# Mutational analysis of a nanobody against an Arabidopsis glycosyltransferase

The binding site on glycosyltransferase family protein 64 C3 from Arabidopsis thaliana places arginine-rich helices beside aspartate-rich loops, with a few hydrophobic side chains among them. A binder must accommodate both charges while compensating for the water it displaces.

Target sequence: DPDPCDATNQREFQKLRSDQITVLINGYSEYRIPLLQTIVASYSSSSIVSSILVLWGNPSTPDQLLDQLYQNLTQYSPGSASISLIQQSSSSLNARFLPRSSVDTRAVLICDDDVEIDQRSLEFAFSVWKSNPDRLVGTFVRSHGFDLQGKEWIYTVHPDKYSIVLTKFMMMKQDYLFEYSCKGGVEMEEMRMIVDQMRNCEDILMNFVAADRLRAGPIMVGAERVRDWGDARNEEVEERVRDVGLSSRRVEHRKRRGNCIREFHRVMGKMPLMYSYGKVVNSVGEQGLCRKAGKLVFCDRD

Starting nanobody: QVQLQESGGGLVQPGGSLRLSCAASGFTFSDYWMSWVRQAPGEGREWVSDISGSGGYTWYADSVKGRFTIARDNVKNTLYLLMDSLKSDDTAVYYCARELYYDSSGEGYFDYWGQGTQVTVSS

Structure prediction before any mutation:
């Protein structure tokens, strides 16, 4: 696209498709291509997916390999979703949020190349998003916090609240792409440069953008089946651990993301992230126990 | 054709010093974080240090903090590791690696590695 920030290319929300989503999925590593192909095939089989854009973020990848990847993606993907492979001109993580004229749906799903989610849970997430189209909706969450000892903002996990949805699975209104990439003037330019310097934190910045605009936190949704191949703390494959095999880097990663939160706070002059409480699940009738005919049953269940 | 070549390893006595170098070519060196990773015989790989593209951010594993210094020269496209107060525990093959990015789970992606240079610390 010649100018992703040309406002004349933005479509009115009401004219975008409301019944389907566009999936934007990053790929970077040649070693993950088989997994990426599996994940794309899975999304393509869903009737709610209109198109899948695979955004290839490693400019060092040979063109021949990318040609083979594209052939495989189209060959192995059984549904009616259109599939595109876009070689990005740089390795900037900000590029995953560029507006694209081919996005003709109200919702986009931002996802990584290492998370599998079942079709019913994908459809449920979309239902939740349709009821809350201005909110970020996702299955993986984290929090900001204030460390009283160090007197600084940190990246953390709280047991009972959250403020950050991860790009492992992040469903959002498509115009947030334009908001992130094209608006906010010098403040957003500086914050996007921080993402480039850290080669990290584009997801956190999107959460800042959404929270600032909306004055509300994101929504966590439950999923029936999730496979997170990228988190080495899960029942890990020895090969993945050996290749990156560095437990000390997980502490450094958390500190690097905390640094991003502090820098974004400094640039904006405020902390727009807001806590959300609770997870939306595809289940009704589990509202406590009542005694009916001498038995303990869920209160609102027959 | 991304290439990374380490040099500067050798045999050194405990308490001694060594400087490792890694020559980089085939990519815009200043755009990428670079890392040193080491592997002792029979052990897994151990991350040692990272440096940002500009050199403005440096990070160290606890085992080397205060003793090792990572640096880069973006004019010469060279990464360095200055190792002081060396211990027998530091004996390993040292690799330089190019970091593509960290994902949200904390997994770093090292897409290119050098061949490694041997550092041996013995009394």
């Amino acid at each position: 696209d010649p100018d992703p920030c040309d406002a004349t290319n933005q479509r009115e929300f009401q004219k975008l498709r409301s019944d389907q989503i566009t999936v934007l999925i990053n790929g970077y590593s040649e070693y993950r291509i088989p997994l990426l192909q599996t994940i794309v095939a899975s999304y393509s089989s869903s009737s709610i997916v209109s198109s899948i854009l695979v955004l290839w973020g490693n400019p060092s990848t040979p063109d021949q390999l990318l040609d083979q990847l594209y052939q495989n993606l189209t060959q192995y993907s059984p549904g009616s979703a259109s599939i595109s492979l876009i070689q990005q001109s740089s390795s900037s993580l900000n590029a995953r949020f560029l507006p694209r004229s081919s996005v003709d749906t109200r919702a986009v799903l931002i996802c990584d190349d290492d998370v599998e989610i079942d079709q019913r849970s994908l459809e449920f997430a979309f239902s939740v998003w349709k009821s809350n189209p201005d909110r970020l909706v996702g299955t993986f969450v984290r929090s900001h916090g204030f460390d009283l000892q160090g007197k600084e903002w940190i990246y953390t996990v709280h047991p009972d609240k959250y403020s950050i949805v991860l790009t492992k699975f992040m469903m959002m209104k498509q115009d947030y792409l334009f908001e992130y990439s094209c608006k906010g003037g010098v403040e957003m330019e500086e914050m996007r440069m921080i993402v480039d310097q850290m080669r990290n934190c584009e997801d956190i910045l999107m959460n800042f953008v959404a929270a600032d605009r909306l004055r509300a936190g994101p929504i966590m949704v439950g999923a029936e089946r999730v496979r997170d191949w990228g988190d080495a703390r899960n029942e890990e494959v020895e090969e993945r651990v050996r290749d990156v095999g560095l437990s000390s880097r997980r502490v450094e990663h958390r500190k690097r993301r905390g640094n991003c939160i502090r820098e974004f706070h400094r640039v904006m002059g405020k902390m727009p992230l807001m806590y959300s409480y609770g997870k939306v699940v595809n289940s009704v009738g589990e509202q406590g126990l009542c005694r009916k005919a001498g038995k303990l049953v869920f209160c609102d269940r027959d | 054709q991304v290439q990374l070549q380490e040099s500067g390893g050798g045999l050194v006595q405990p308490g001694g010093s060594l400087r490792l170098s890694c020559a980089a070519s085939g990519f815009t060196f200043s755009d990428y974080w670079m890392s040193w990773v080491r592997q002792a015989p029979g052990e897994g790989r151990e991350w040692v240090s990272d440096i940002s593209g500009s050199g403005g951010y440096t990070w160290y594993a606890d085992s080397v903090k205060g003793r090792f210094t990572i640096a880069r020269d973006n004019v010469k496209n060279t990464l360095y590791l200055l190792m002081d107060s060396l211990k027998s525990d530091d004996t390993a093959v040292y690799y330089c690696a190019r970091e593509l990015y960290y994902d949200s789970s904390g997994e770093g992606y090292f897409d290119y590695w050098g061949q490694g240079t041997q550092v041996t610390v013995s009394s």

All structures and binding effects are computed rather than measured. Residues are numbered sequentially along each chain, not by an antibody scheme.

## W59Y and Y101E

The binder's CDR2 Trp59 rests against target Glu252, Lys255 and Arg256, and its CDR3 Tyr101 against target Tyr28. With W59Y and Y101E, predicted affinity increases over the start, and both are retained.

Tyr59 keeps those contacts and hydrogen-bonds to target Asn259, while Glu101 only grazes target Tyr28. The new bond may help, but neither mutation is isolated.

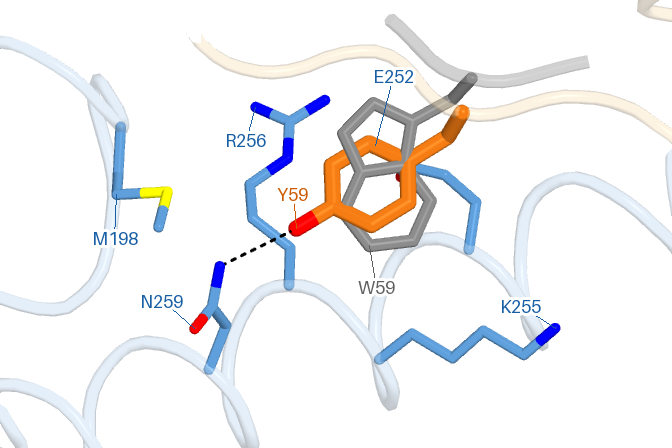
W59Y beside target Glu252, Lys255, Arg256 and Asn259, with the old side chain gray, the new one orange and target residues blue. Dashes in these pictures mark polar contacts in a single prediction; a bond that most other predictions lack is treated as absent in the text.

## E101R

E101R reverses the charge of the binder residue grazing target Tyr28. In the predictions, this looks like an improvement and is carried forward.

Arg101 lies against that ring, and binder Tyr109 gains a hydrogen bond to target Arg32. Guanidinium plausibly suits an aromatic neighbour better than carboxylate does.

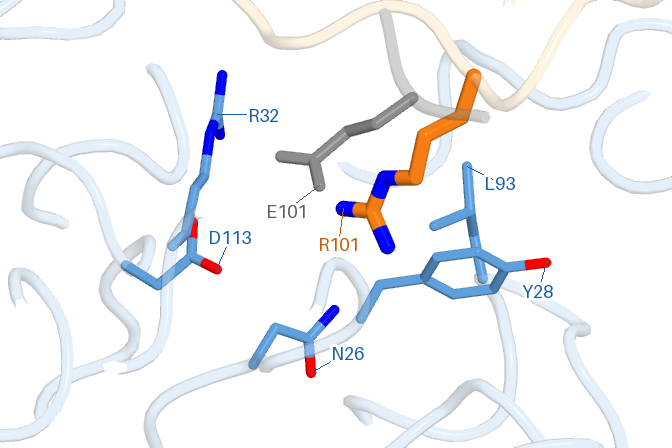
E101R with target Tyr28, Arg32 and Leu93.

## S105Q

Binder Ser105 hydrogen-bonds to the backbone of target Gly230. S105Q leaves predicted binding about as it is, so serine stays.

The nanobody repositions, and Gln105 hydrogen-bonds to target Asp112. Binder Ser104 loses its own bond to that aspartate, suggesting an even trade.

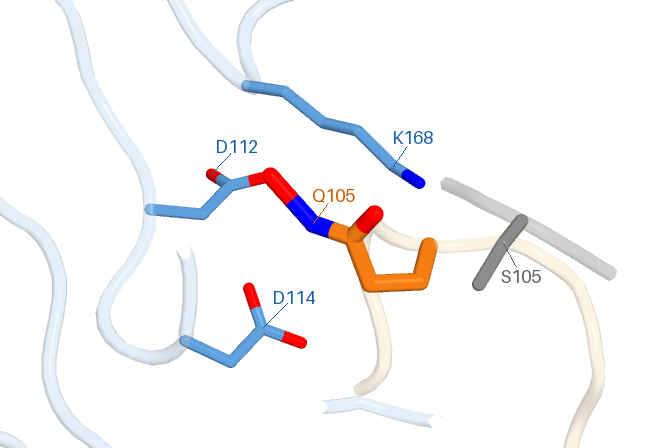
S105Q with target Asp112, Asp114 and Lys168, the old binder superimposed on the new pose.

## R101Y, D103S and S104G

In CDR3, Arg101 contacts target Tyr28, Asp103 skims target His253, and Ser104 hydrogen-bonds to target Asp112. The predicted consequence of R101Y, D103S and S104G is roughly preserved binding, and none is kept.

Tyr101 meets target Leu93 and Arg199, and the Gly104 backbone bonds to target Arg257. Ser103 takes over the bond to target Asp112, which may explain the balance.

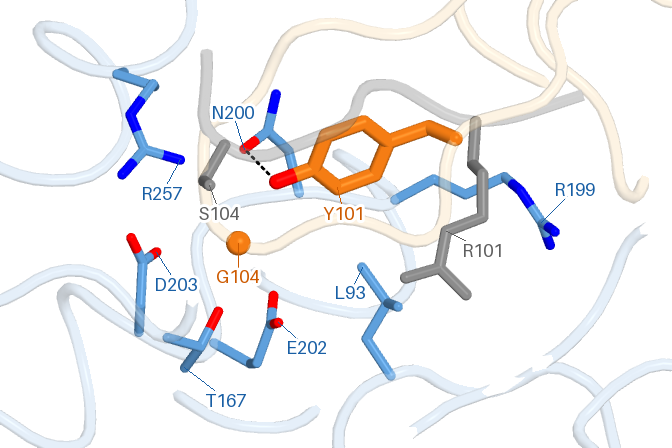
R101Y and S104G with target Leu93, Arg199 and Arg257.

## W33Q and G108K

CDR1 Trp33 contacts target Met198, Arg199 and Arg256 and hydrogen-bonds to the target backbone, while binder Gly108 brushes target Arg249. The W33Q/G108K variant is predicted to associate less readily than the best design so far and is dropped.

In an altered pose, Lys108 forms a salt bridge with target Glu235, but Gln33 makes only marginal contact. Losing the broad indole surface may outweigh the new ion pair.

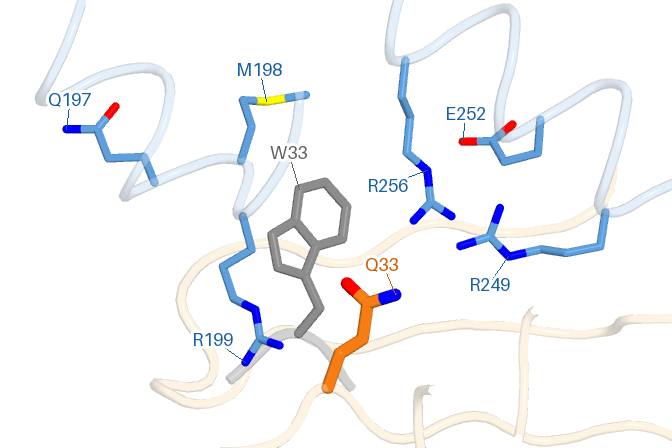
W33Q with target Gln197, Met198, Arg199 and Arg256.

## L100T and R101Y

Binder Leu100 and Arg101 both lean on target Tyr28. With L100T and R101Y, modelled engagement wanes slightly, and the pair is set aside.

Tyr101 contacts target Tyr28, Gly57 and Leu93 and hydrogen-bonds to target Asn26. Possibly offsetting this, Thr100 hardly reaches target Tyr28, and binder Tyr59 loses its hydrogen bond.

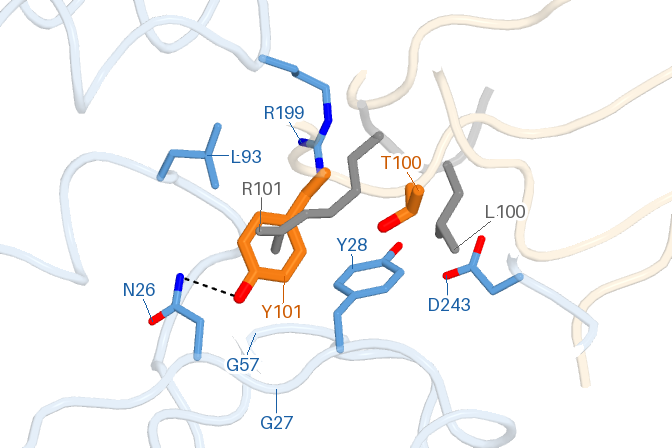
L100T and R101Y with target Asn26, Tyr28, Gly57 and Leu93.

## L100G and R101Y

L100G and R101Y replace the same two binder residues at target Tyr28. Predicted affinity rises slightly, making this the best design so far.

Gly100 makes little contact, Tyr101 meets target Tyr28 and Leu93, and binder Asp111 hydrogen-bonds to target Tyr28. Only position 100 differs from the preceding variant, so glycine outperforms threonine here, perhaps by giving the loop more freedom.

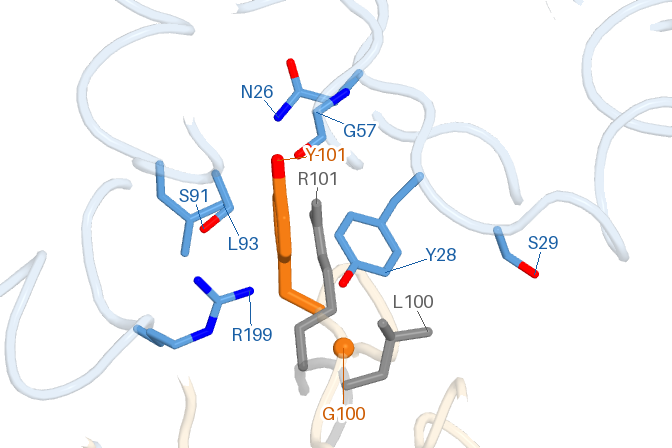
L100G and R101Y with target Tyr28, Leu93 and Arg199.

## D50G and G100L

CDR2 Asp50 forms a salt bridge with target Arg256 despite lying against target Glu252, and binder Gly100 skims target Tyr28 and Arg199. D50G with G100L looks like a large step backward in predicted binding and is discarded.

The binder moves, Gly50 finds no consistent partner, and Leu100 touches target Tyr28 and Ser29. The lost salt bridge is a likely cause, although leucine may contribute.

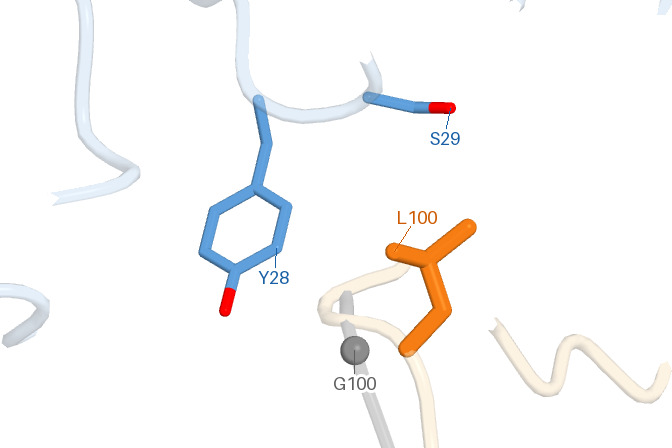
G100L with target Tyr28 and Ser29.

## G100L and Y101L

Binder Tyr101 contacts target Tyr28 and Leu93, next to the lightly engaged Gly100. Together, G100L and Y101L leave computed binding essentially unchanged, and neither is adopted.

Both leucines reach target Tyr28, and in the adjusted pose framework Asp62 pairs with target Lys255. Aliphatic contact apparently can substitute for the ring in this setting.

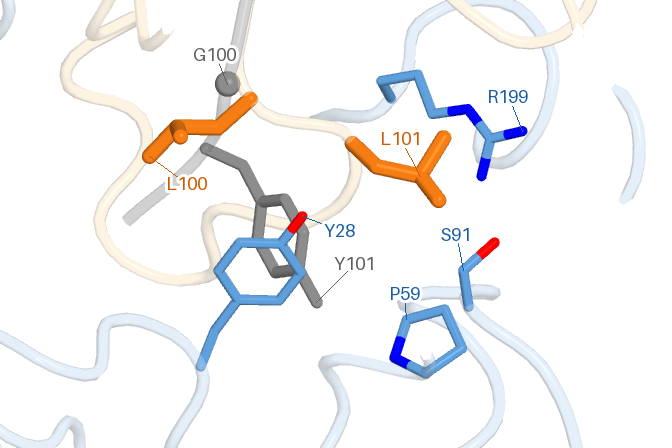
G100L and Y101L with target Tyr28, Ser91 and Arg199, the old binder superimposed on the new pose.

## G100L and Y102F

Binder Gly100 makes only glancing contact, and Tyr102 has no persistent target partner. The expected consequence of G100L with Y102F is weakened binding, so neither is kept.

Leu100 meets target Tyr28, and Phe102 lies against target Arg249, Glu252, His253 and Arg256, while binder Tyr101 leaves target Leu93. These contacts do not clearly explain the decline.

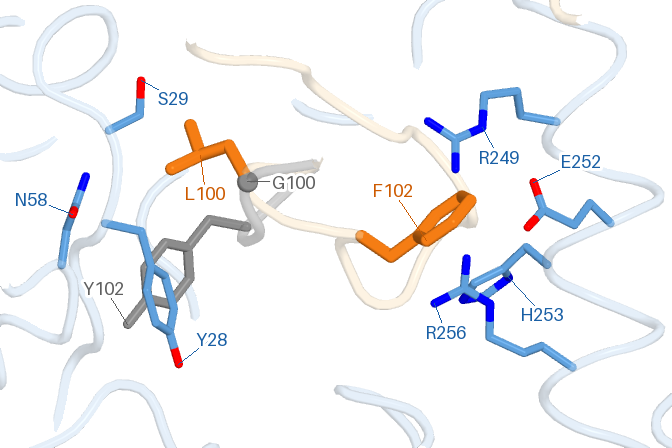
G100L and Y102F with target Tyr28, Arg249 and His253, the old binder superimposed on the new pose.

## G100L and E107W

Here G100L again replaces the glycine near target Tyr28, while E107W removes a CDR3 glutamate paired with target Arg250. The variant is predicted to associate less readily and is not retained.

Trp107 hydrogen-bonds to target Asp231 and contacts target Leu246. Leu100 reaches target Tyr28 as binder Asp111 leaves it. Either that exchange or the missing salt bridge could be responsible.

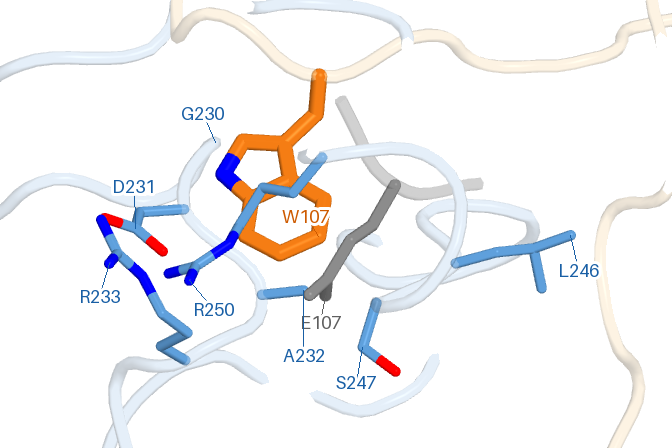
E107W with target Asp231, Leu246 and Arg250, the old binder superimposed on the new pose.

## Y59F and Y101F

Y59F and Y101F remove the hydroxyls from binder Tyr59, hydrogen-bonded to target Asn259, and binder Tyr101, which contacts target Tyr28 and Leu93. Modelled engagement intensifies, and both are carried forward.

The nanobody resettles with Phe59 against target Lys255, Arg256 and Asn259, and Phe101 against target Tyr28 and Arg199. Binder Tyr57 gains contact with target Gln197 and Glu263. The bond to Asn259 appears dispensable, and less polar rings may cost less to bury.

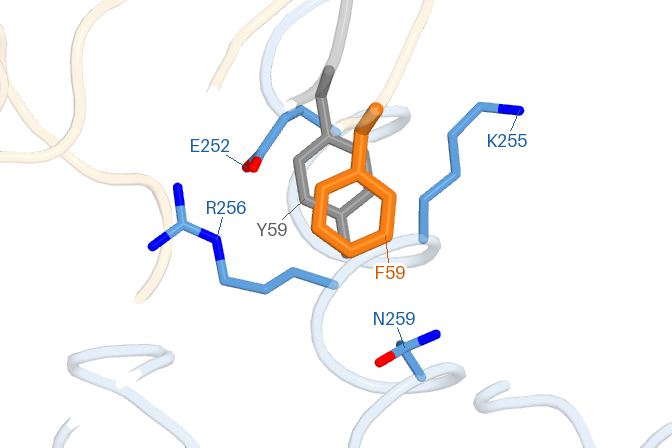
Y59F with target Glu252, Lys255, Arg256 and Asn259.

## F59Y, G100L and F101Y

Binder Phe59 rests on the target helix bearing Arg256 and Phe101 on target Tyr28 and Arg199, while Gly100 lacks lasting contact. With F59Y, G100L and F101Y, predicted affinity falls sharply, and the variant is rejected.

Tyr59 regains its hydrogen bond and the Leu100 backbone bonds to target Arg199, but the binder shifts and its Tyr57 loses the recently gained contacts. The fall exceeds the preceding gain, suggesting that leucine adds its own penalty here.

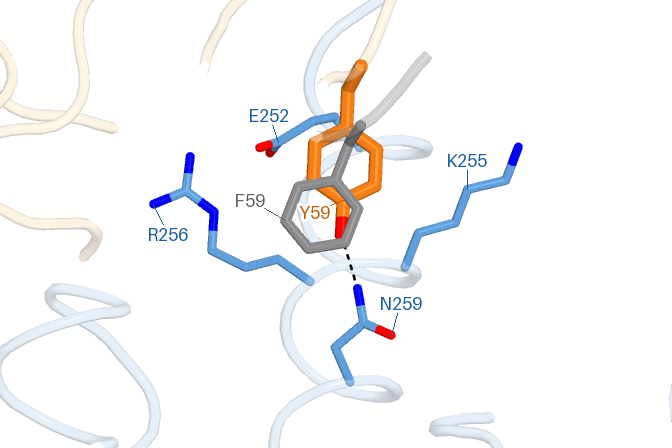
F59Y with target Glu252, Lys255, Arg256 and Asn259.

## F110M

CDR3 Phe110 sits against target Val244. In the predictions, F110M looks neutral, so phenylalanine stays.

The Met110 backbone hydrogen-bonds to target Asp243, and framework Val37 now contacts target Val244, possibly compensating for the ring.

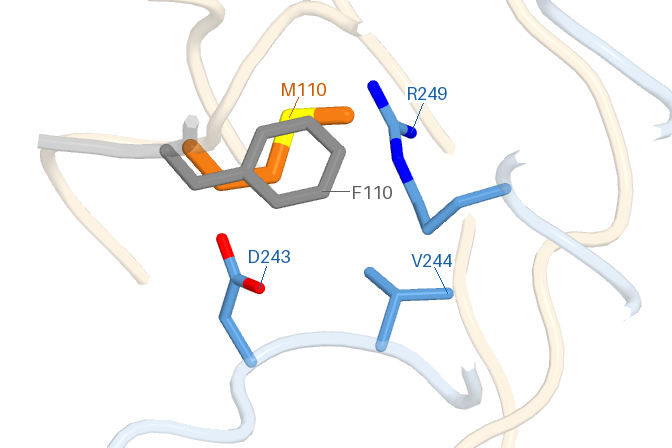
F110M with target Asp243, Val244 and Arg249.

## The resulting design

The best design overall carries W59F, L100G and Y101F. It is predicted to bind far better than the start, with a confidently modelled interface.

Final sequence: QVQLQESGGGLVQPGGSLRLSCAASGFTFSDYWMSWVRQAPGEGREWVSDISGSGGYTFYADSVKGRFTIARDNVKNTLYLLMDSLKSDDTAVYYCAREGFYDSSGEGYFDYWGQGTQVTVSS

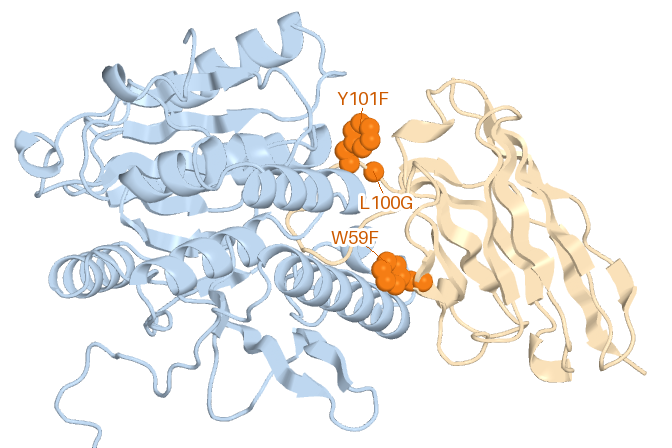
The final complex, with the target pale blue, the binder pale orange and side chains differing from the start as orange spheres.

The predictions favor aromatic and acidic binder residues around target Arg256: Trp33 and Phe59 supply broad surfaces, while Asp50 and Glu99 supply salt bridges. Near target Tyr28, they favor glycine at binder position 100 followed by phenylalanine at 101. Target Asp112 accepts a neutral hydrogen-bond donor from binder position 103, 104 or 105, and position 110 tolerates methionine.

They argue against removing binder Trp33, Asp50, Glu107 or the Tyr102 hydroxyl, and generally against leucine at 100, although each was tested alongside other mutations. At binder positions 59 and 101 taken together, they prefer plain rings to tyrosines, even at the cost of a hydrogen bond.